# Side-chain swaps in an antibody against a cold-shock domain protein

The starting design is an antibody Fv, with a heavy chain (HC) and a light chain (LC), set against the strands, loops and a short helix of a cold-shock domain protein from Rhodospirillales. All structures and binding outcomes here are computed, not measured.

Target: MSDYQGDGGDVREVRGKIKWFRADKGYGFVTPADGSSDVFLHISALKDAGLQDAPEGSSIHCEVGQGRKGIQVLRIISLDTSTATARPPRRPSMPPRMSDH

Starting design: VH: QVQLVQSGAEVKKPGASVKVSCKASGYSLDFLLITWVRQAPGQGLEWMGWIKALLEMTNYAQRLQGRVTMTTDTSTSTAYMELRSLRSDDTAVYYCARIPRVGVKGRKTALDPWGQGTLVTVSS VL: DIQMTQSPSSLSASVGDRVTITCRASQSVSDTLNWYQQKPGKAPKLLISAASTLASGVPSRFSGSGSGTDFTLTISSLQPDDFATYYCQQSGLRRSTFGQGTKLEIK

Structure prediction before any mutation:
Amino acid sequence: MSDYQGDGGDVREVRGKIKWFRADKGYGFVTPADGSSDVFLHISALKDAGLQDAPEGSSIHCEVGQGRKGIQVLRIISLDTSTATARPPRRPSMPPRMSDH
Amino acid sequence: QVQLVQSGAEVKKPGASVKVSCKASGYSLDFLLITWVRQAPGQGLEWMGWIKALLEMTNYAQRLQGRVTMTTDTSTSTAYMELRSLRSDDTAVYYCARIPRVGVKGRKTALDPWGQGTLVTVSS
Amino acid sequence: DIQMTQSPSSLSASVGDRVTITCRASQSVSDTLNWYQQKPGKAPKLLISAASTLASGVPSRFSGSGSGTDFTLTISSLQPDDFATYYCQQSGLRRSTFGQGTKLEIK
């Protein structure tokens, strides 16, 4: 078995930002800080962490692995919503922060 | 309180397969990771891998890749480990154990609780 | 893979003794190191997670320390219930490795 690939060797830690998350659809994406491809985020990973939402722009630290439908968030280590972006700008306590992505 | 209850002992011949079950009670396993660990007689503990139940994400020890399959049935809160092409050195007690659910704070990979173990004897 | 080497492989001690078991990793493992106790015929039981965090219900005579590659499990005053085999584990979701075990026997 020493030559075999795919034993979950793709499990890794990822730091990045929430690209978007649709609670009504039950999924979203993470943009890794290292520039690797976006990672699928299923609502079950949020619920496992005791969360209900993942606001766009929030900073995330997570473990990523291979699921049946491709690479996705395995488990959330932390989520920091203080970096979330506003859309539209009407919410009061944080100034809007716009990014090109 | 979560308890993990495993299926009973099995005797197999070389070349056969075995499928061990691990039923969680007192808690839903939908979001938990179930790890499998085996122990040959008189020997230490060997990590086999884990499965995350609802998404059936898996990670297997490199030495077992290709011979092991882990699955779950979330409707019965049961995890399964199947080991194929059995050899005499697969004789061991097979344990399931949980990596506890965590909040958004740090990471936990310790194993608690453990199932009672399932002796699989592979004899020629 | 990271290899975990425990010392000693076995030892004999008396009730009341201070016992120290060490675990050395082939690479730095930070604080992802766990300790387990196993009695004959029973499943392992978690004693310590994250190098030094005592698990619920574990007596305070057990303690863990260390970081990087060198870790220690200490039993400050050995009790009859403590005769068992002890395992360290480097843990992680990518892979995990147990030490070979330390058998602690009564004198």

Numbering runs sequentially along each chain, and residues without an HC or LC label belong to the target. HC W50 and HC M57 pack on strand residue L74, while LC L93 lies against E63, L74 and R75. At the helix, HC F31 covers S44, K47 and D48, and HC K52 and HC R101 form salt bridges with D48. In the loops, HC E56 pairs with R68 and LC R94 rests on V11.

Each candidate is built from and compared with the incumbent, the best design so far.

## HC V104->S + LC L93->Y

Problem: What happens with a polar residue in CDR-H3 and an aromatic one in CDR-L3?

Solution: The candidate scores far below the incumbent. HC V104 packs on A49 and LC L93 on E63, L74 and R75, but the variant cannot be placed reliably. Lost nonpolar packing or crowding by tyrosine could be responsible.

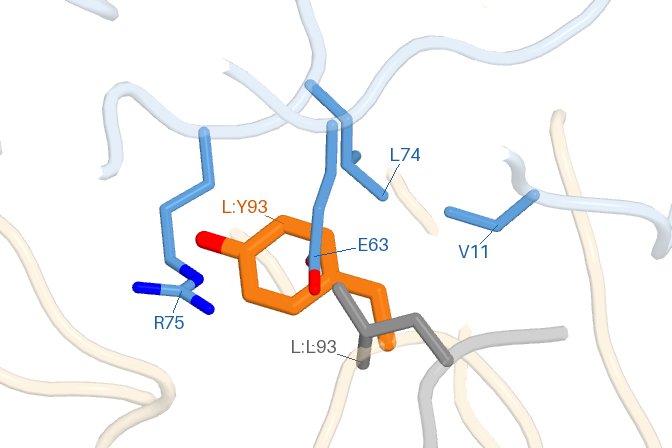
LC L93->Y near V11, E63, L74 and R75, with the old side chain gray, the new one orange and target residues blue. Throughout, dashed lines are the polar contacts of just the one model drawn; only those that persist from model to model count as bonds in the text.

## HC E56->D + HC T109->N

Problem: How does a shorter acid in CDR-H2 fare alongside an amide in CDR-H3?

Solution: Predicted binding is improved, and this pair becomes the incumbent. HC N109 hydrogen-bonds to R75, which threonine only grazes. HC D56 gives up the R68 salt bridge, HC K52 and HC K108 lose hydrogen bonds to the target backbone, and LC L93 leaves L74. The new bond may outweigh these losses, though neither swap is tested alone.

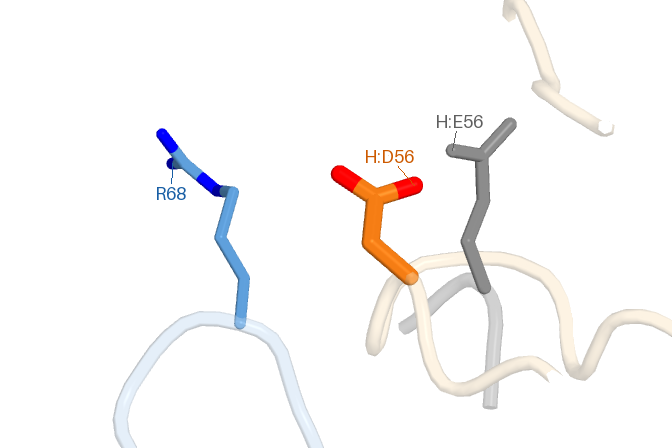
HC E56->D beside target R68.

## HC L54->A

Problem: What follows from trimming this CDR-H2 leucine?

Solution: The candidate is less likely to bind, by the model. Leucine and alanine both just brush S44, so the contacts do not explain the drop.

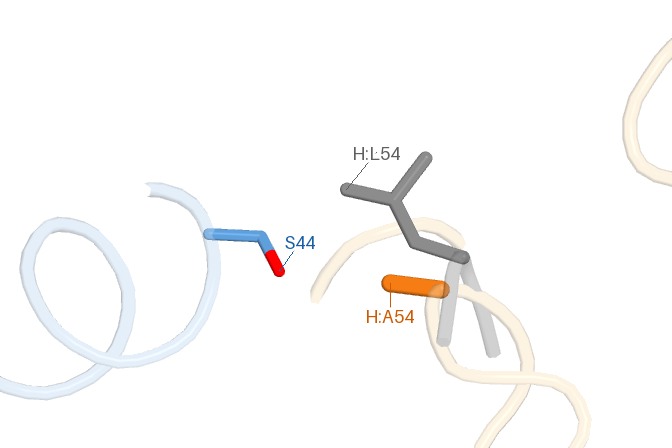
HC L54->A beside target S44.

## HC K105->T + LC L93->M

Problem: What do threonine in CDR-H3 and methionine in CDR-L3 do together?

Solution: Predicted binding is sharply reduced, and no dependable pose emerges. HC K105 has no lasting contact to lose, whereas LC L93 packs on V11 in the incumbent. That makes methionine a suspect, without proving it responsible.

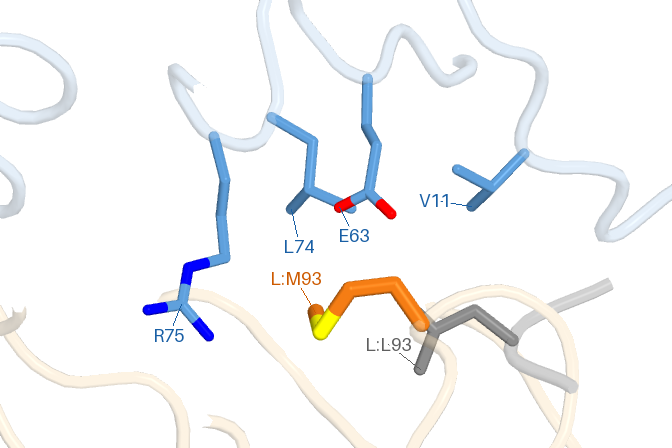
LC L93->M near target V11, E63, L74 and R75.

## HC L33->N + HC L55->V

Problem: How does replacing leucines in CDR-H1 and CDR-H2 affect the design?

Solution: It scores far below the incumbent. HC L33 packs on R75 and HC L55 on H42, while the variant's placement is uncertain. Polar asparagine and shorter valine could each weaken that packing.

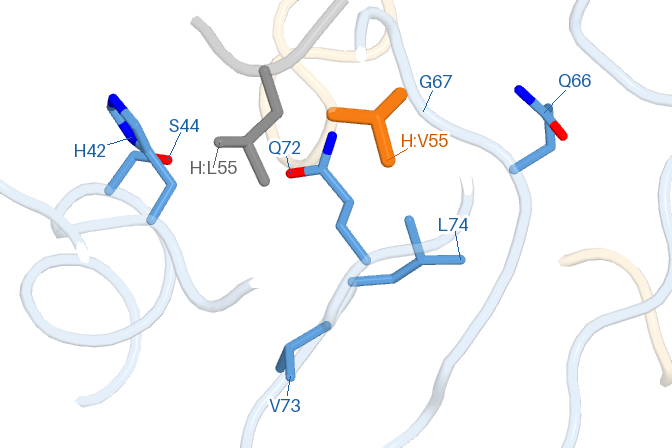
HC L55->V among target H42, S44, Q66, G67, Q72, V73 and L74.

## HC N109->Q

Problem: What does one extra methylene in this amide do?

Solution: By the model, the candidate is much less likely to bind. Asparagine hydrogen-bonds to R75, but glutamine yields no trustworthy pose. Since the functional group is the same, reach and geometry probably matter.

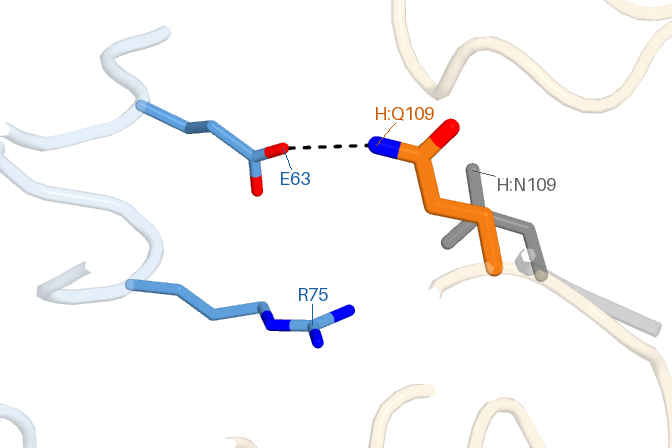
HC N109->Q near target E63 and R75.

## HC K52->I

Problem: How does a branched hydrophobic residue compare with this CDR-H2 lysine?

Solution: Predicted binding is greatly reduced. Lysine pairs its charge with D48 and packs on L74, whereas the isoleucine variant has no reliable placement. Isoleucine offers a nonpolar surface but cannot form the salt bridge, a likely reason for the loss.

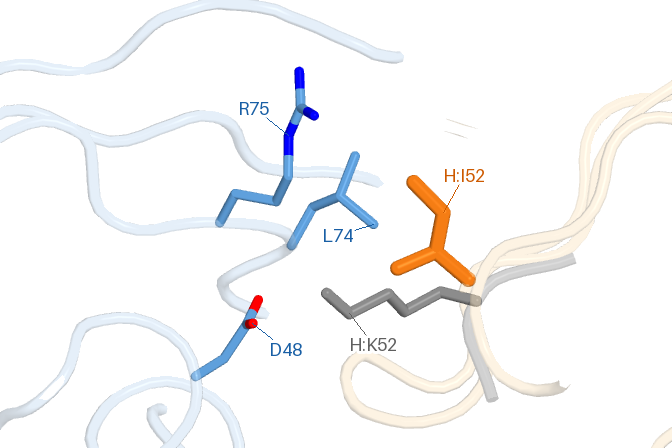
HC K52->I laid onto the incumbent's pose, near target D48, L74 and R75.

## LC L93->M + LC R95->S

Problem: What comes of these two CDR-L3 swaps?

Solution: Predicted binding is essentially unchanged, so the incumbent stays. Packing at LC 93 moves from V11 to R75, and serine drops the salt bridge between LC R95 and D7. That bridge appears dispensable here, and methionine is tolerated in this combination.

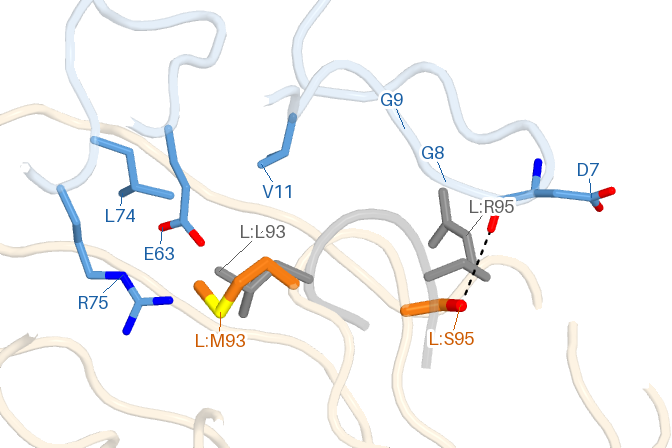
LC L93->M + LC R95->S near target D7, G8, G9, V11, E63, L74 and R75.

## HC L55->Y

Problem: What happens when an aromatic ring faces H42?

Solution: The candidate scores far below the incumbent. Leucine packs on H42, but with tyrosine the complex cannot be placed with confidence. The ring may be too bulky for the space.

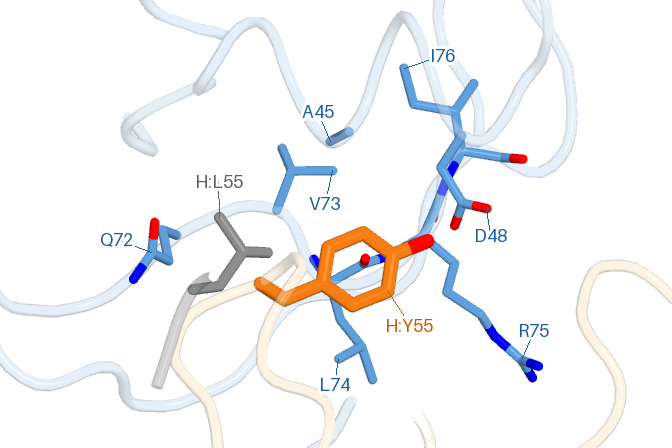
HC L55->Y laid onto the incumbent's pose, near target A45, D48, Q72, V73, L74, R75 and I76.

## HC I99->N

Problem: What does a polar residue do at the base of CDR-H3?

Solution: Predicted binding is heavily reduced, with no credible pose. Isoleucine makes only glancing contact with R75, too little to explain this. It may instead support the loop's shape.

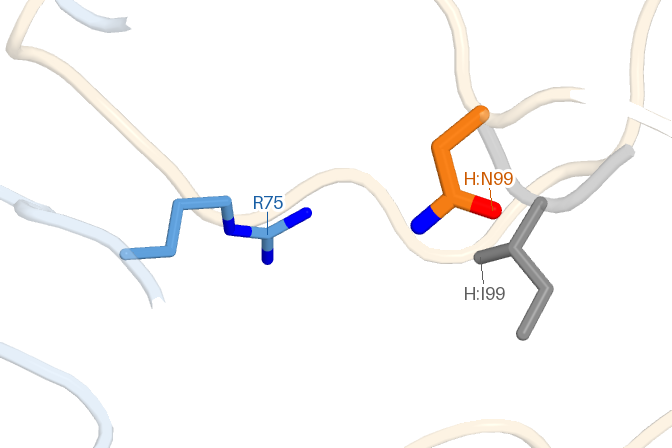
HC I99->N beside target R75.

## HC L55->K

Problem: How does a positive charge fare at this position?

Solution: The candidate is far less likely to bind, by the model. Leucine's packing on H42 gives way to an uncertain pose. Taken with tyrosine and the paired valine swap, this suggests the site favors both leucine's shape and its nonpolar character.

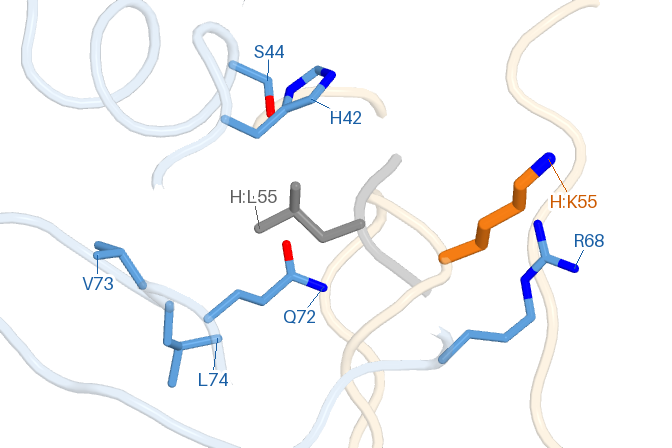
HC L55->K laid onto the incumbent's pose, near target H42, S44, R68, Q72, V73 and L74.

## HC R101->P

Problem: What results from putting proline in place of this CDR-H3 arginine?

Solution: The candidate scores about level with the incumbent, which is kept. Arginine packs on D48, forms a salt bridge with it and hydrogen-bonds to its backbone, while proline hardly reaches it. These contacts seem expendable, perhaps because HC K52 also pairs with D48.

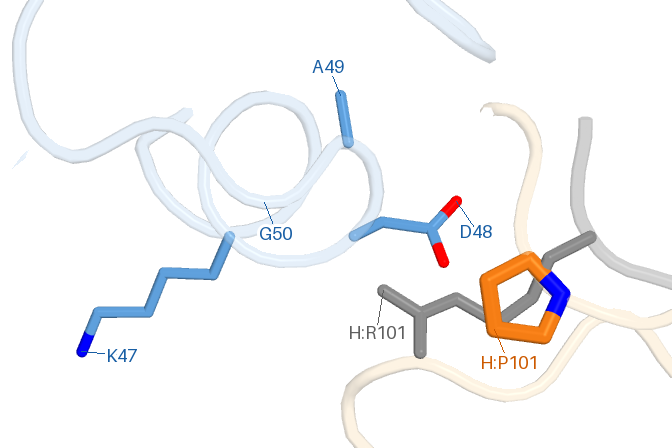
HC R101->P near target K47, D48, A49 and G50.

## HC F31->D

Problem: How does an acid compare with an aromatic ring against the helix?

Solution: Predicted binding is improved, and the swap is carried forward. Phenylalanine packs on K47 and D48, while aspartate holds no steady contact and the pose shifts. HC L55 gains a backbone-to-backbone hydrogen bond with R68, HC V104 packs on A49 and LC L93 on L74. Meanwhile, HC L33 leaves R75, HC K52 leaves L74, and HC R101 loses its bond to the D48 backbone. The benefit probably comes from this repositioning.

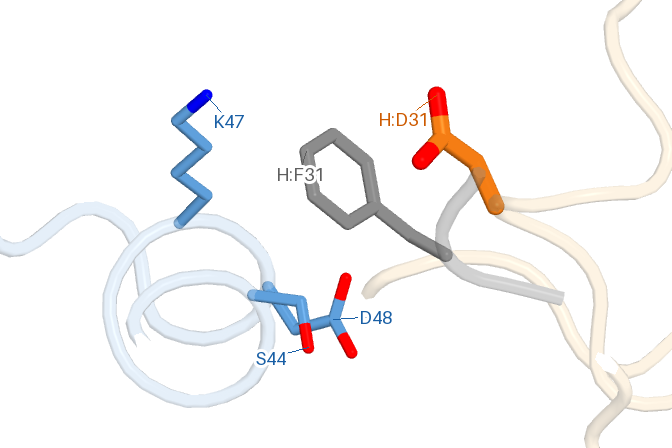
HC F31->D near target S44, K47 and D48.

## HC L54->A + HC K105->T

Problem: How do these two smaller side chains fare in the shifted pose?

Solution: The candidate scores below the incumbent. HC L54 now packs on H42 and S44, and its backbone hydrogen-bonds to R68. Alanine merely skims S44, and HC T105 adds only a faint touch on I77. The earlier single swap points to alanine as the likelier cause.

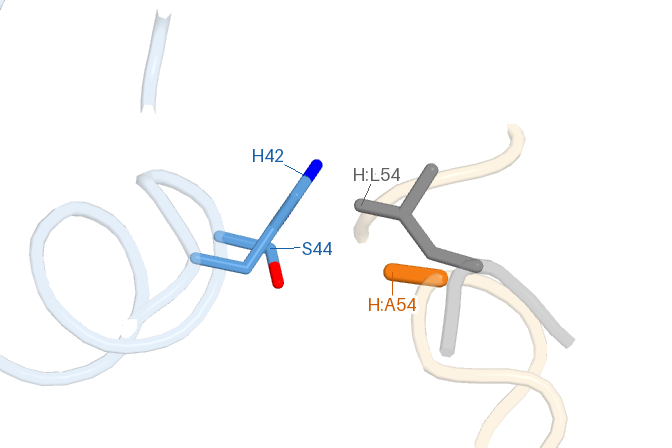
HC L54->A near target H42 and S44.

## LC G92->D

Problem: What happens when this CDR-L3 glycine gains an acidic side chain?

Solution: Predicted binding is greatly reduced. Neither residue contacts the target steadily, but neighboring LC L93 loses its packing on L74 and R75. Glycine may allow a backbone shape that positions the leucine.

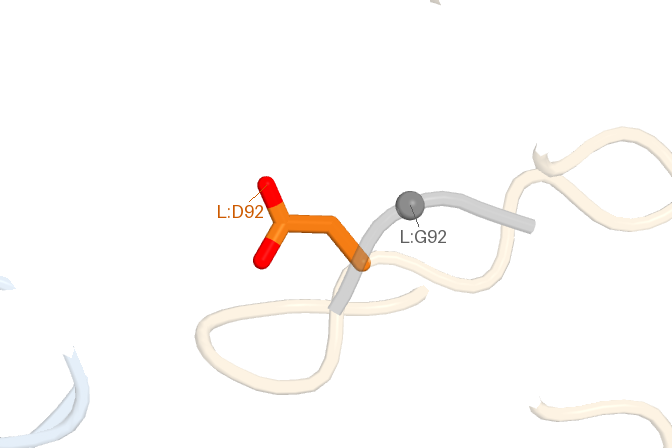
LC G92->D, with no target residue close enough to be drawn.

## LC L93->M

Problem: How does methionine do on its own?

Solution: By the model, it is much less likely to bind. Leucine packs on E63, L74 and R75, whereas methionine keeps only L74. Branched leucine may fit this pose better, though methionine's earlier tolerance alongside LC R95->S shows that context matters.

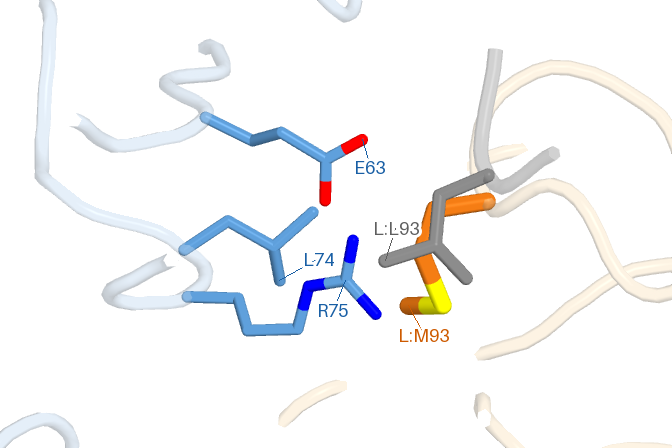
LC L93->M near target E63, L74 and R75.

## HC L54->A + LC R95->S

Problem: What does alanine in CDR-H2 do when paired with serine in CDR-L3?

Solution: This pair scores below the incumbent. HC A54 keeps the backbone bond to R68 but loses leucine's packing on H42 and S44. Neither residue at LC 95 has a stable contact. Every candidate with HC A54 scores lower, suggesting that the larger side chain is useful.

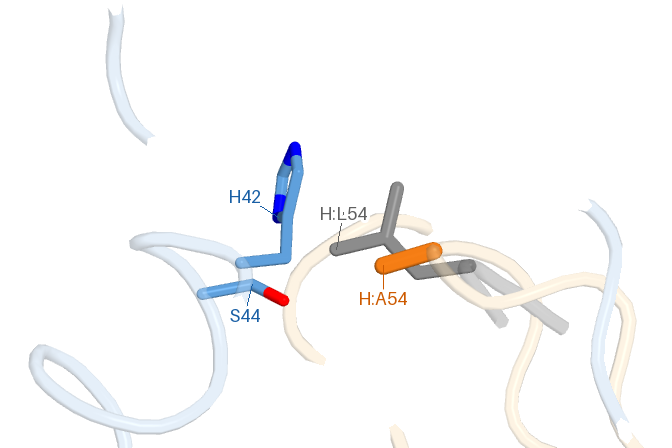
HC L54->A beside target H42 and S44.

## LC R94->N

Problem: How does a short, neutral amide compare with arginine beside V11?

Solution: Predicted binding is improved, making this the new incumbent. Arginine only packs on V11, while asparagine packs on D10 and V11 and hydrogen-bonds to the V11 backbone. Its shorter reach plausibly suits this exposed backbone. Elsewhere, HC L33 regains R75, HC K52 regains L74 and HC R101 bonds to the K47 backbone, while HC V104 leaves A49 and LC L93 leaves L74 and R75.

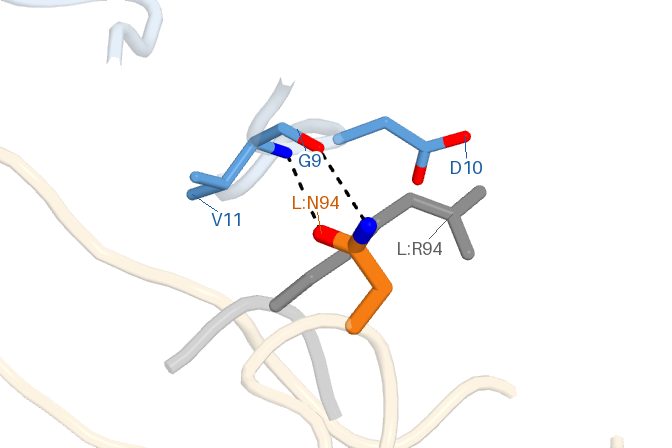
LC R94->N near target G9, D10 and V11.

## The final design

The best design carries HC F31->D + HC E56->D + HC T109->N + LC R94->N. It scores far above the start, and its interface is predicted with confidence.

Final design: VH: QVQLVQSGAEVKKPGASVKVSCKASGYSLDDLLITWVRQAPGQGLEWMGWIKALLDMTNYAQRLQGRVTMTTDTSTSTAYMELRSLRSDDTAVYYCARIPRVGVKGRKNALDPWGQGTLVTVSS VL: DIQMTQSPSSLSASVGDRVTITCRASQSVSDTLNWYQQKPGKAPKLLISAASTLASGVPSRFSGSGSGTDFTLTISSLQPDDFATYYCQQSGLNRSTFGQGTKLEIK

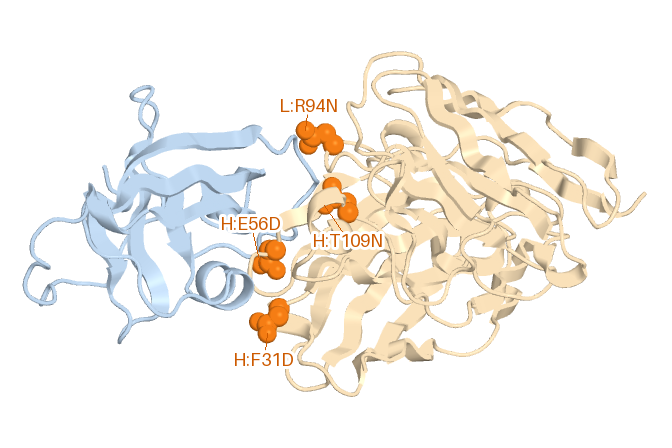
The final complex, with the target pale blue, the binder pale orange and side chains that differ from the start shown as orange spheres.

## What this target wants from a binder

The predictions favor nonpolar packing on the strands and V11. HC W50 covers V11 and L74, HC M57 spans G65, Q66, Q72 and L74, and leucines at HC 33, HC 55 and LC 93 meet R75, Q72 and V11, respectively.

Around that surface, they favor polar groups of suitable length: lysine at HC 52 for D48, asparagine at HC 109 for R75, and asparagine at LC 94 for the V11 backbone. HC D56 forms a salt bridge with R68 in the final pose. Aspartate is preferred to phenylalanine at HC 31 even though it ends up near the like-charged D48, so its benefit is probably indirect.

The predictions argue against tyrosine or lysine at HC 55, isoleucine at HC 52, glutamine at HC 109, alanine at HC 54 and, in most settings tried, replacing LC L93. They also favor keeping HC I99 and LC G92, which hardly meet the target but may shape the loops that do.